# Fitting a helical minibinder to CheD

The surface we set out to cover was made mostly of loops. It held a greasy stretch of methionine, isoleucine and phenylalanine, a polar patch around a serine, and charged residues at the edges. It belonged to CheD, a probable chemoreceptor glutamine deamidase from Spirochaetaceae.

The target sequence: MRLDVGIGEFGVSARLEDEIKTYALGSCVAVIAYDQERHVAGLIHIALPEAKVNLDKAKKRPGYFADSGLPIFLQALEKQGANRRKLKIKLAGGASIMDENRQFDIGRRNMIAIKRFLWKVGLGVLREDVGGTISRTVRIEVKTGEVTISNAKSVWSL

The starting binder, 79 residues long: QRYRDLDRLERLRLDALKNFLDRLKYLKDQGFPKKFIEKFLKSFKKKLGSASSPESLEDFLYNFAQFVEQLIDYLKVKQ

Computed backbone of the complex, before any changes:
Amino acid sequence: MRLDVGIGEFGVSARLEDEIKTYALGSCVAVIAYDQERHVAGLIHIALPEAKVNLDKAKKRPGYFADSGLPIFLQALEKQGANRRKLKIKLAGGASIMDENRQFDIGRRNMIAIKRFLWKVGLGVLREDVGGTISRTVRIEVKTGEVTISNAKSVWSL
Amino acid sequence: QRYRDLDRLERLRLDALKNFLDRLKYLKDQGFPKKFIEKFLKSFKKKLGSASSPESLEDFLYNFAQFVEQLIDYLKVKQ
């Protein structure tokens, strides 16, 4: 079955028939995690770096902020049986679509916050497809760990 | 099928314009600079008019909605 992940949400699954998908990333960033040995996959759709700007939203949508969402995401992966030290991390998104002069540069800010957290907890980024001015829809298959990115023009692998 | 796609595209454009004007009023009420509002309106109109399919327009509108939500929250810190 497909688990749809909206802005500020996350999904995890160890069911081989599942896929996890998030849609139309602009300056938001998807953090995709996969444990190949245990077949545990996860996807979190991060919108902003820090929860302090809106604590109510952080409670209602735990994946919205990098600093509050990433710990909960890792805990959920481990609850599904993932070995945190074996997680392969991929990143997608962080574009500048509506912010033409990068006046707010939210995508870059998100990438910094995410990478800082990952470094702090000893996790590296295996691959990334980030930045630019394109929209990205991201999907991971639990069985294979294959990550596919798409938009209105193209489909490709990460 | 082409007729249905064109009709759907026009309906999406009309709905998007109505929603954009509501969001624009909200941003003005929140104190966003006039220069930003003008640039934002110009960019929205350009992208709205350049979408060639319902799928590309829907994709743009998802990006737009996400950006507005992010921007509102982001600016609370700046204040």
């Amino acid at each position: 079955m497909r688990l749809d992940v909206g802005i500020g949400e996350f999904g995890v699954s160890a069911r081989l028939e599942d896929e996890i998908k998030t849609y139309a990333l602009g300056s938001c960033v998807a953090v995709i995690a996969y444990d190949q040995e245990r077949h545990v996959a996860g996807l979190i759709h991060i919108a902003l770096p820090e929860a302090k700007v809106n604590l109510d939203k952080a409670k209602k949508r735990p994946g919205y902020f990098a600093d509050s969402g990433l710990p909960i995401f890792l805990q959920a992966l481990e609850k599904q049986g993932a070995n945190r030290r074996k997680l392969k991390i991929k990143l997608a998104g962080g574009a500048s679509i509506m912010d033409e002069n990068r006046q707010f540069d939210i995508g870059r800010r998100n990438m910094i916050a995410i990478k800082r957290f990952l470094w702090k907890v000893g996790l590296g980024v295996l691959r990334e497809d980030v930045g630019g001015t394109i929209s990205r829809t991201v999907r991971i298959e639990v069985k294979t760990g294959e990550v596919t990115i798409s938009n209105a023009k193209s489909v490709w692998s990460l | 099928q082409r007729y249905r796609d064109l009709d759907r595209l026009e309906r999406l454009r009309l709905d998007a314009l109505k929603n954009f004007l509501d969001r624009l009023k909200y941003l003005k009420d929140q104190g966003f600079p006039k220069k930003f509002i003008e640039k934002f309106l110009k960019s929205f109109k350009k992208k709205l008019g350049s979408a060639s399919s319902p799928e590309s327009l829907e994709d743009f509108l998802y990006n737009f909605a996400q950006f507005v939500e992010q921007l509102i929250d982001y600016l609370k810190v700046k204040q």

Nothing was measured in a lab; every structure and every outcome was a computed prediction. A script chose the swaps, and each candidate was built on the best design so far and compared with it. Swaps always refer to the binder, whose second and third helices faced the target. Three-letter residue names belong to the target unless I say otherwise.

## Around Met98 and the length of the third helix

We began with S43R and N63V. The binder's serine had hydrogen-bonded to Glu100, while its asparagine had touched Ile97 and bonded to Ser135 and the Ala24 backbone. Introduced into the binder, the pair gave improved predicted affinity, and we kept it. The arginine formed a salt bridge with Glu100 and bonded to the Met98 backbone, and the valine rested against Ala24 and Ile97. Either charge pairing or nonpolar packing could have supplied the gain.

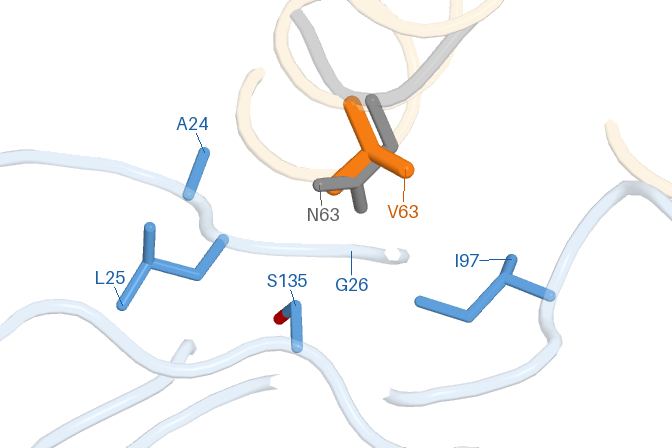
N63V beside Ala24, Ile97 and Ser135, with the old side chain gray, the new one orange and target residues blue. Each close-up shows one of several predicted models, with close polar atoms joined by dashes; the text counts only contacts that most of the models share.

Next came Q66A, L71Q and L75F. The glutamine had touched Ile7 and bonded to His45 and the Ala24 backbone; both leucines had leaned on Phe104. The change hurt predicted binding badly and was dropped. No reliable pose emerged, so I could only suspect the lost hydrogen bonds or the disturbed packing around Phe104.

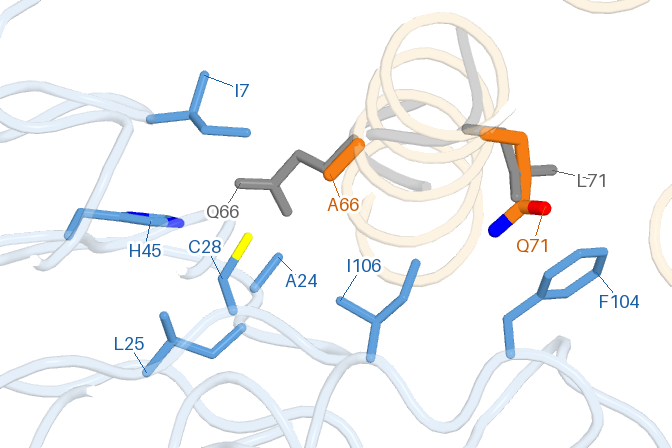
Q66A and L71Q with Ile7, Ala24, His45 and Phe104.

E55D and S56R altered two residues that had only grazed Ala152. Applied to this binder, they yielded a computed affinity equivalent to the best design so far, which stayed in place. The new arginine reached Ala152 and Lys153, but lying beside another positive charge probably earned it little.

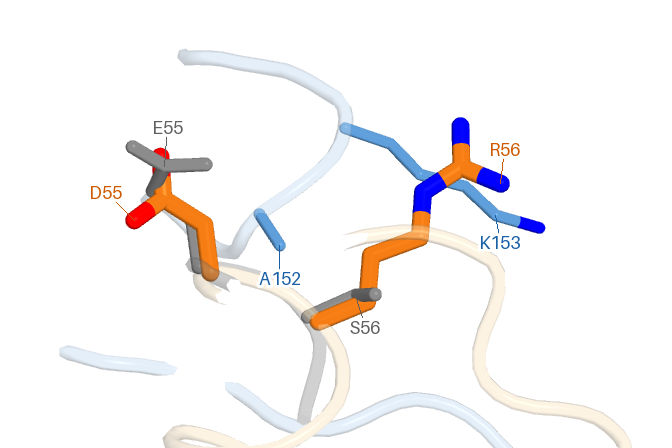
S56R and E55D near Ala152 and Lys153.

F36Q, R43L and F60Y replaced a phenylalanine on Phe104, the arginine paired with Glu100, and a phenylalanine on Met98. The model's guess was that binding was unchanged, and we moved on without them. The glutamine hardly reached the target, but the leucine and tyrosine both met Met98. The binder's Phe20 and Phe32 picked up contacts with Met98 and Phe104, perhaps making up for the lost salt bridge.

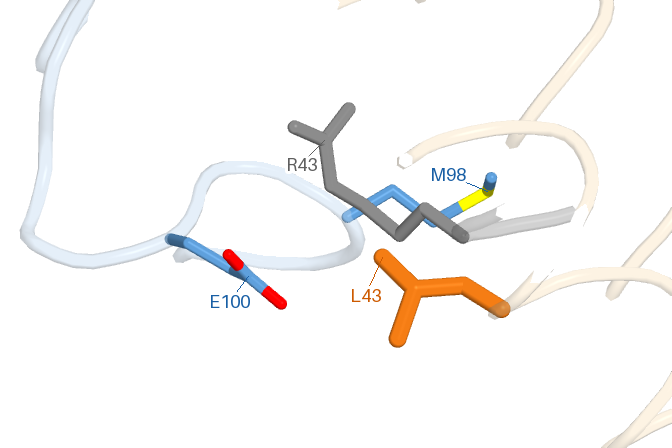
R43L beside Met98 and Glu100.

E55V and E69I removed two glutamates, one brushing Ala152, the other touching Ile7 and Tyr64 and salt-bridged to Lys57 and Arg61. Here the predicted verdict was strongly unfavorable, and both were discarded. The complex could not be modelled with confidence. Placing a greasy side chain beside two positive charges was a plausible cause.

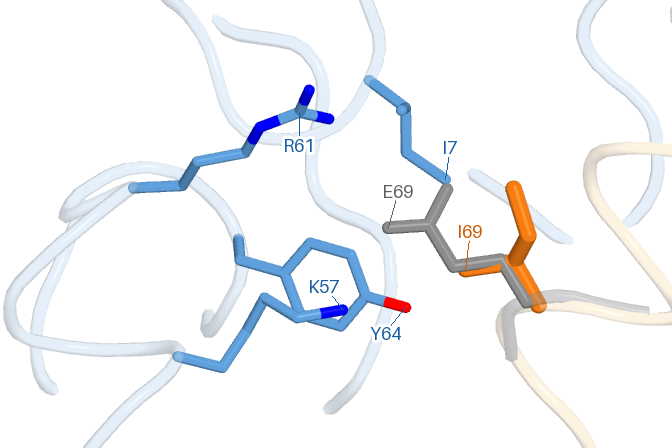
E69I among Ile7, Lys57, Arg61 and Tyr64.

Then came F36Y, Q70H and L71F. Positions 36 and 71 had packed against Phe104, and the glutamine had bonded to Ser27 and the Ala47 backbone. With these swaps, the binder's expected engagement was severely impaired, so we left them behind. Again there was no trustworthy pose. Two rigid rings at neighboring positions may have crowded the middle of the interface.

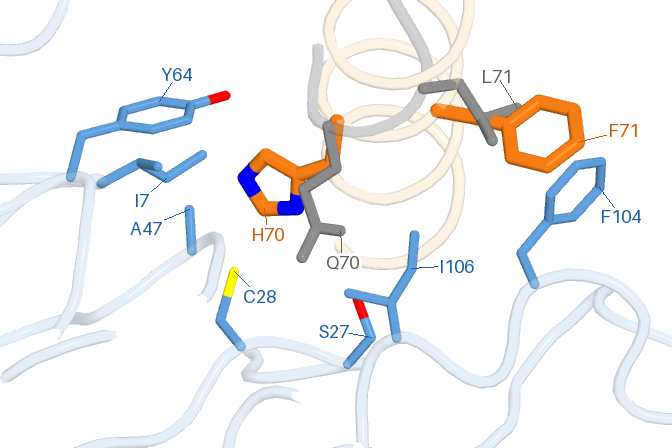
Q70H and L71F with Ser27, Ala47, Phe104 and Ile106.

Y62T, F64A and V77A all shrank side chains. The tyrosine had lain on Tyr23 and Ala24, the phenylalanine on Met98, and the valine had lacked a steady partner. Together they gave improved predicted affinity and were carried forward. The threonine kept Ala24, the alanine at 64 kept Met98, and the one at 77 met Val53. The binder's Phe44 also reached Met98, so less bulk may have let the helices settle better.

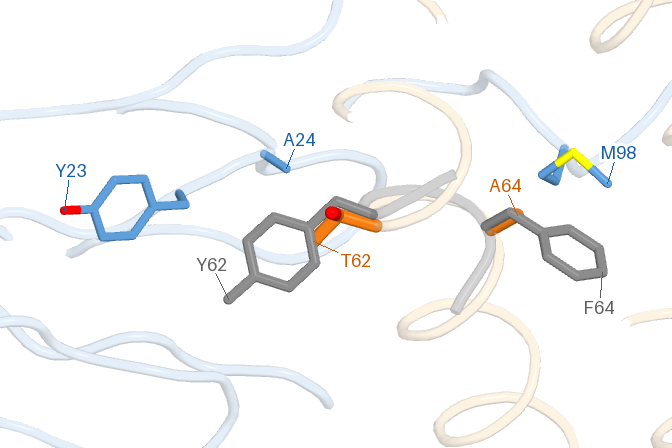
Y62T and F64A near Tyr23, Ala24 and Met98.

## From Leu48 to Phe104, and the edges

F60Y, Y74D and A77M changed residues that had rested on Met98, on Leu48 and Phe104, and on Val53, respectively. The change hurt modelled binding and was not kept. Positions 60 and 77 held their partners, while the aspartate gave up Phe104 and formed a salt bridge with Arg109. That bridge may have been poor payment for putting a charge against Leu48.

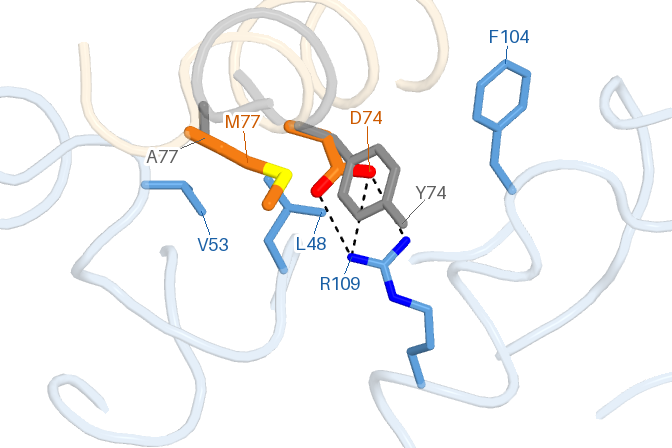
Y74D and A77M with Leu48, Val53, Phe104 and Arg109.

K47R, V63N and Q70K came next. The lysine had skimmed Ile97, the valine had sat on Ala24 and Ile97, and the glutamine had bonded to Ser27 and Ala47. They yielded a far looser predicted binder, which we set aside. The arginine still skimmed Ile97, and the asparagine bonded to Gly26 and Ser135. The new lysine kept Ser27 but lost the Ala47 backbone bond, and burying its charge was probably costly.

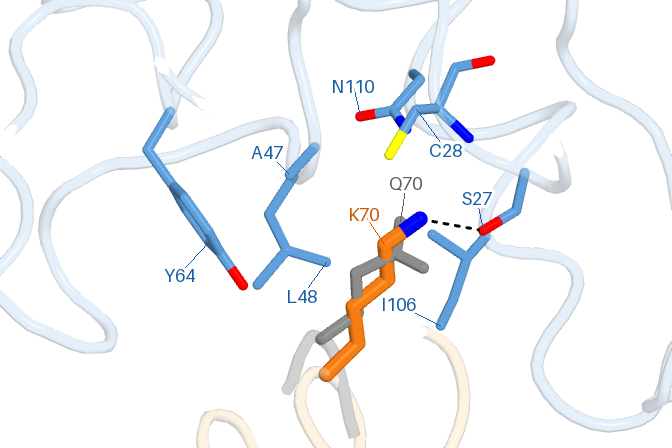
Q70K among Ser27, Ala47, Leu48 and Ile106.

L71H and D73N replaced the leucine on Phe104 and an aspartate that had bonded to Asn54 and Tyr64 and paired with Lys57. The model's guess was much weaker binding, so neither stayed. The histidine touched Phe104 and Ile106, and the asparagine kept both hydrogen bonds but lost the salt bridge. Either the missing charge or a polar ring in greasy surroundings could have been responsible.

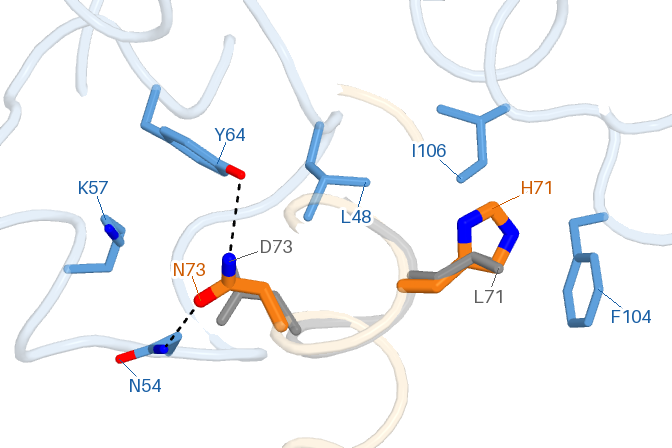
D73N and L71H with Asn54, Lys57, Tyr64 and Phe104.

K47Y and S56Y put rings where the binder had only just reached Ile97 and Ala152. The computed verdict was unfavorable, and the best design so far stood. The tyrosine at 47 remained marginal, while the one at 56 lay against Ala152 and Lys153. These contacts did not explain the decline.

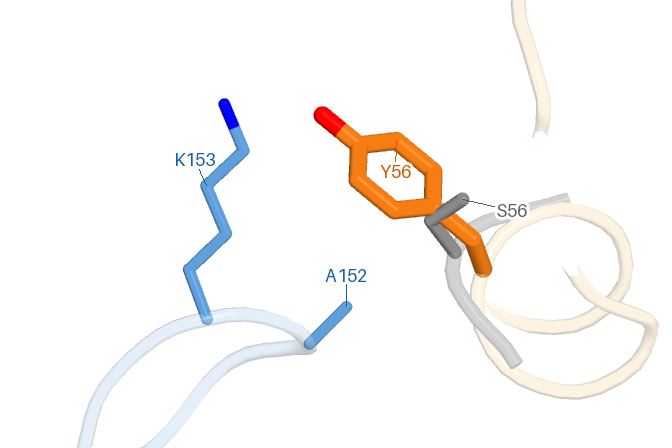
S56Y beside Ala152 and Lys153.

F67M, E69D and Q70V altered the phenylalanine on Met98 and Asp99, the glutamate on Lys57 and Tyr64, and the glutamine bonded to Ser27 and Ala47. Engagement was predicted to be greatly impaired, and we rejected all three. The methionine shifted toward Ile97, the shorter aspartate lost Lys57, and the valine could make no side-chain hydrogen bonds. Several anchors seemed to have loosened at once.

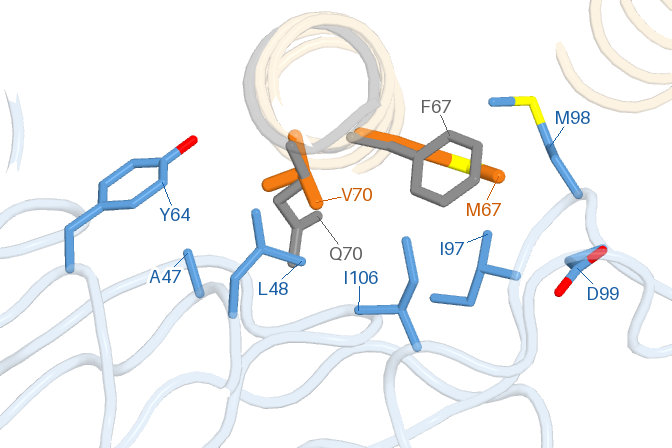
Q70V and F67M with Ala47, Leu48, Ile97, Met98 and Ile106.

F36T, K39R and Y74L replaced a phenylalanine on Phe104, a lysine with no lasting contact, and the tyrosine on Leu48 and Phe104. Introduced together, they improved predicted affinity and became part of the best design so far. The threonine and arginine both bonded to Gln103, and the leucine sat against Leu48 and Ile106. The binder's Phe32 and Phe40 now met Phe104, suggesting a useful repacking around that ring.

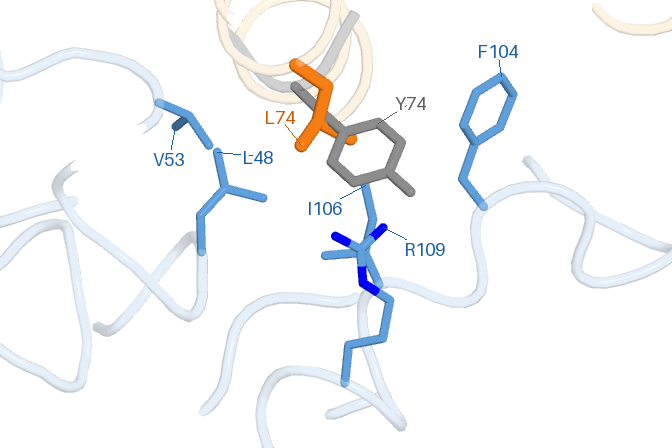
Y74L among Leu48, Phe104 and Ile106.

## The rim near Lys153 and the outer positions

S56E, L61V and Q66D changed the serine grazing Ala152, a leucine with no steady target contact, and the glutamine on Ile7 and the Ala24 backbone. The change helped predicted binding, and we kept it. The glutamate formed a salt bridge with Lys153, the valine stayed off the target, and the aspartate retained only Ile7. The new charge pair was my likeliest explanation, although it was never tested alone. Notably, the binder's Glu69 lost its salt bridges even as the design improved.

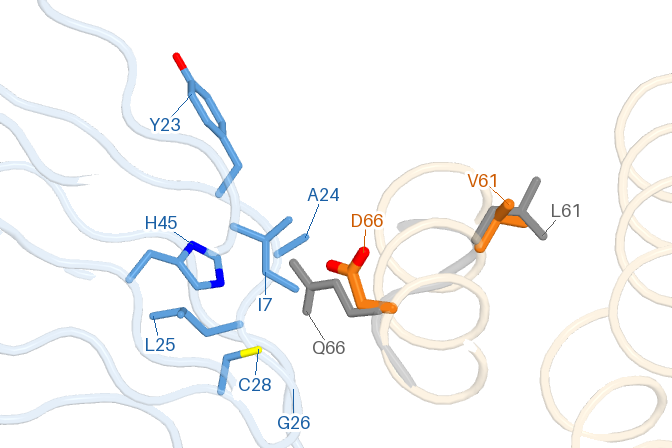
Q66D and L61V, with Ile7, Ala24 and His45 among the target residues drawn.

In D22G, P54M and E55Q, only the glutamate had touched the target, at Ala152. They yielded a binder predicted to be about equivalent, and were not adopted. The glutamine kept that contact and the other two stayed clear, so position 55 apparently did not need its charge.

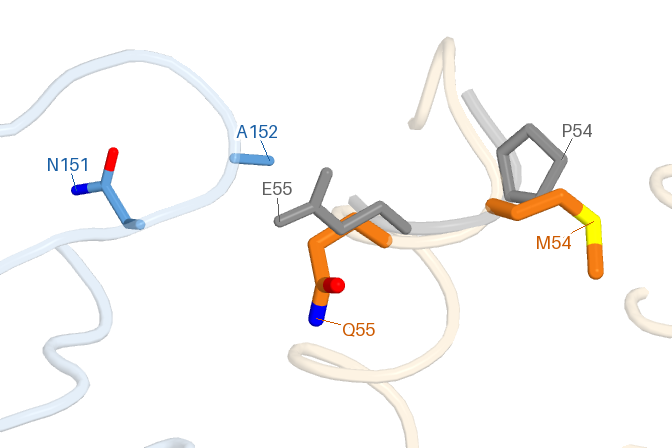
E55Q and P54M near Asn151 and Ala152.

N19E, L21I and K78A involved three residues without steady target contacts. The model's guess was that binding stayed much the same, and so did our design. The replacements found no partners either, which probably explained the indifference.

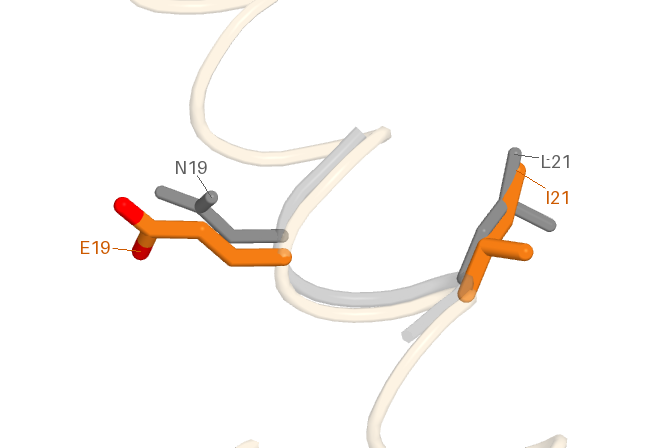
N19E and L21I, with no target residue close enough to be drawn.

## Along the loop from Ile97 to Ile106

R43K and L71F replaced the leucine on Phe104 and the arginine that had paired with Glu100 and bonded to the Ile97 backbone. The predicted verdict was unfavorable, and we dropped them. The lysine kept only its packing on Met98. The new ring touched Phe104, but the binder's Phe32 no longer did. Since leucine at 43 had been tolerated in an earlier combination, I suspected crowding at 71 at least as much as the lost bonds.

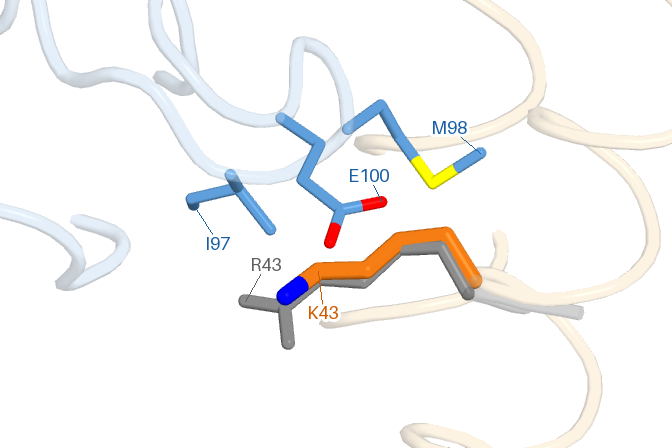
R43K beside Ile97, Met98 and Glu100.

V63I, A64S and F67R changed a valine on Ala24, Gly26 and Ile97, an alanine on Met98, and the phenylalanine spanning Met98, Asp99 and Ile106. With them, expected engagement was sharply impaired, so they went no further. The isoleucine reached more neighbors, the serine drew away from Met98, and the arginine paired with Asp99 but lost Ile106. The added contacts apparently could not replace the aromatic packing.

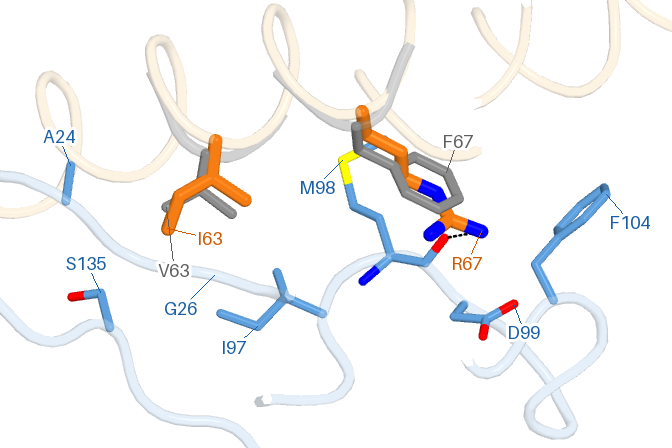
V63I and F67R with Ala24, Ile97, Met98 and Asp99.

F67I, L74P and K76L replaced that same phenylalanine, the leucine on Leu48 and Ile106, and a lysine brushing Val53 and Asn54. They gave a badly compromised predicted affinity and were discarded. Both the isoleucine and the proline lost Ile106, and the new leucine found no steady partner. Proline also lacks the backbone hydrogen that a helix relies on, so it may have distorted this one.

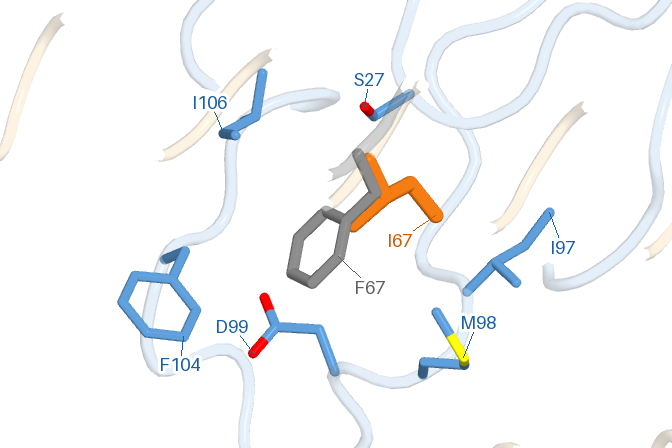
F67I among Ile97, Met98, Asp99 and Ile106.

## What CheD asked of a binder

The best design overall was the candidate that added S56E, L61V and Q66D. It also carried S43R, N63V, Y62T, F64A, V77A, F36T, K39R and Y74L. Its predicted binding was far better than that of the start, and its interface was modelled with confidence.

Its sequence: QRYRDLDRLERLRLDALKNFLDRLKYLKDQGFPKKTIERFLKRFKKKLGSASSPEELEDFVTVAADFVEQLIDLLKAKQ

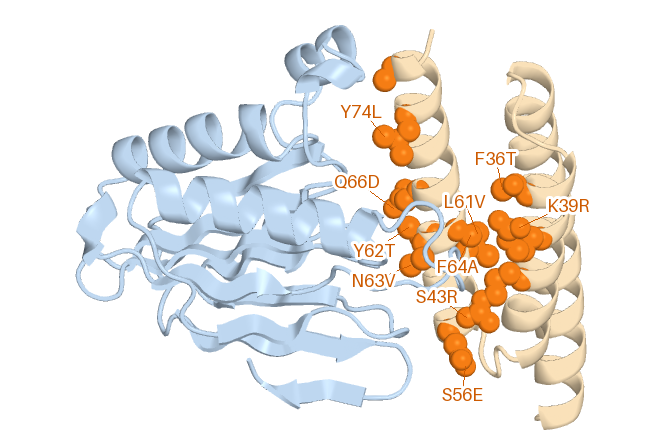
The whole final complex, with the target pale blue, the binder pale orange and side chains that differ from the start as orange spheres.

Because swaps always came in groups, the lessons for single positions remained inferences. The predictions favored nonpolar cover for Met98, Phe104 and Ile106, supplied by the binder's Phe67, Leu71 and Leu74 and a surrounding set of phenylalanines. They favored compact side chains at binder positions 62, 63, 64 and 77.

Among polar contacts, they favored the binder's Gln70 bonding to Ser27 and the Ala47 backbone, and its Asp73 meeting Asn54, Lys57 and Tyr64. Toward the edges, they leaned to the binder's Glu56 opposite Lys153, Arg39 at Gln103 and Arg43 at Glu100, although that last bridge could be spared.

The predictions argued against replacing the binder's Phe67, Gln70 or Leu71, against shortening its Glu69 or making it greasy, and against aspartate or proline at 74. They also gave little reason to chase a new salt bridge at the expense of nonpolar packing.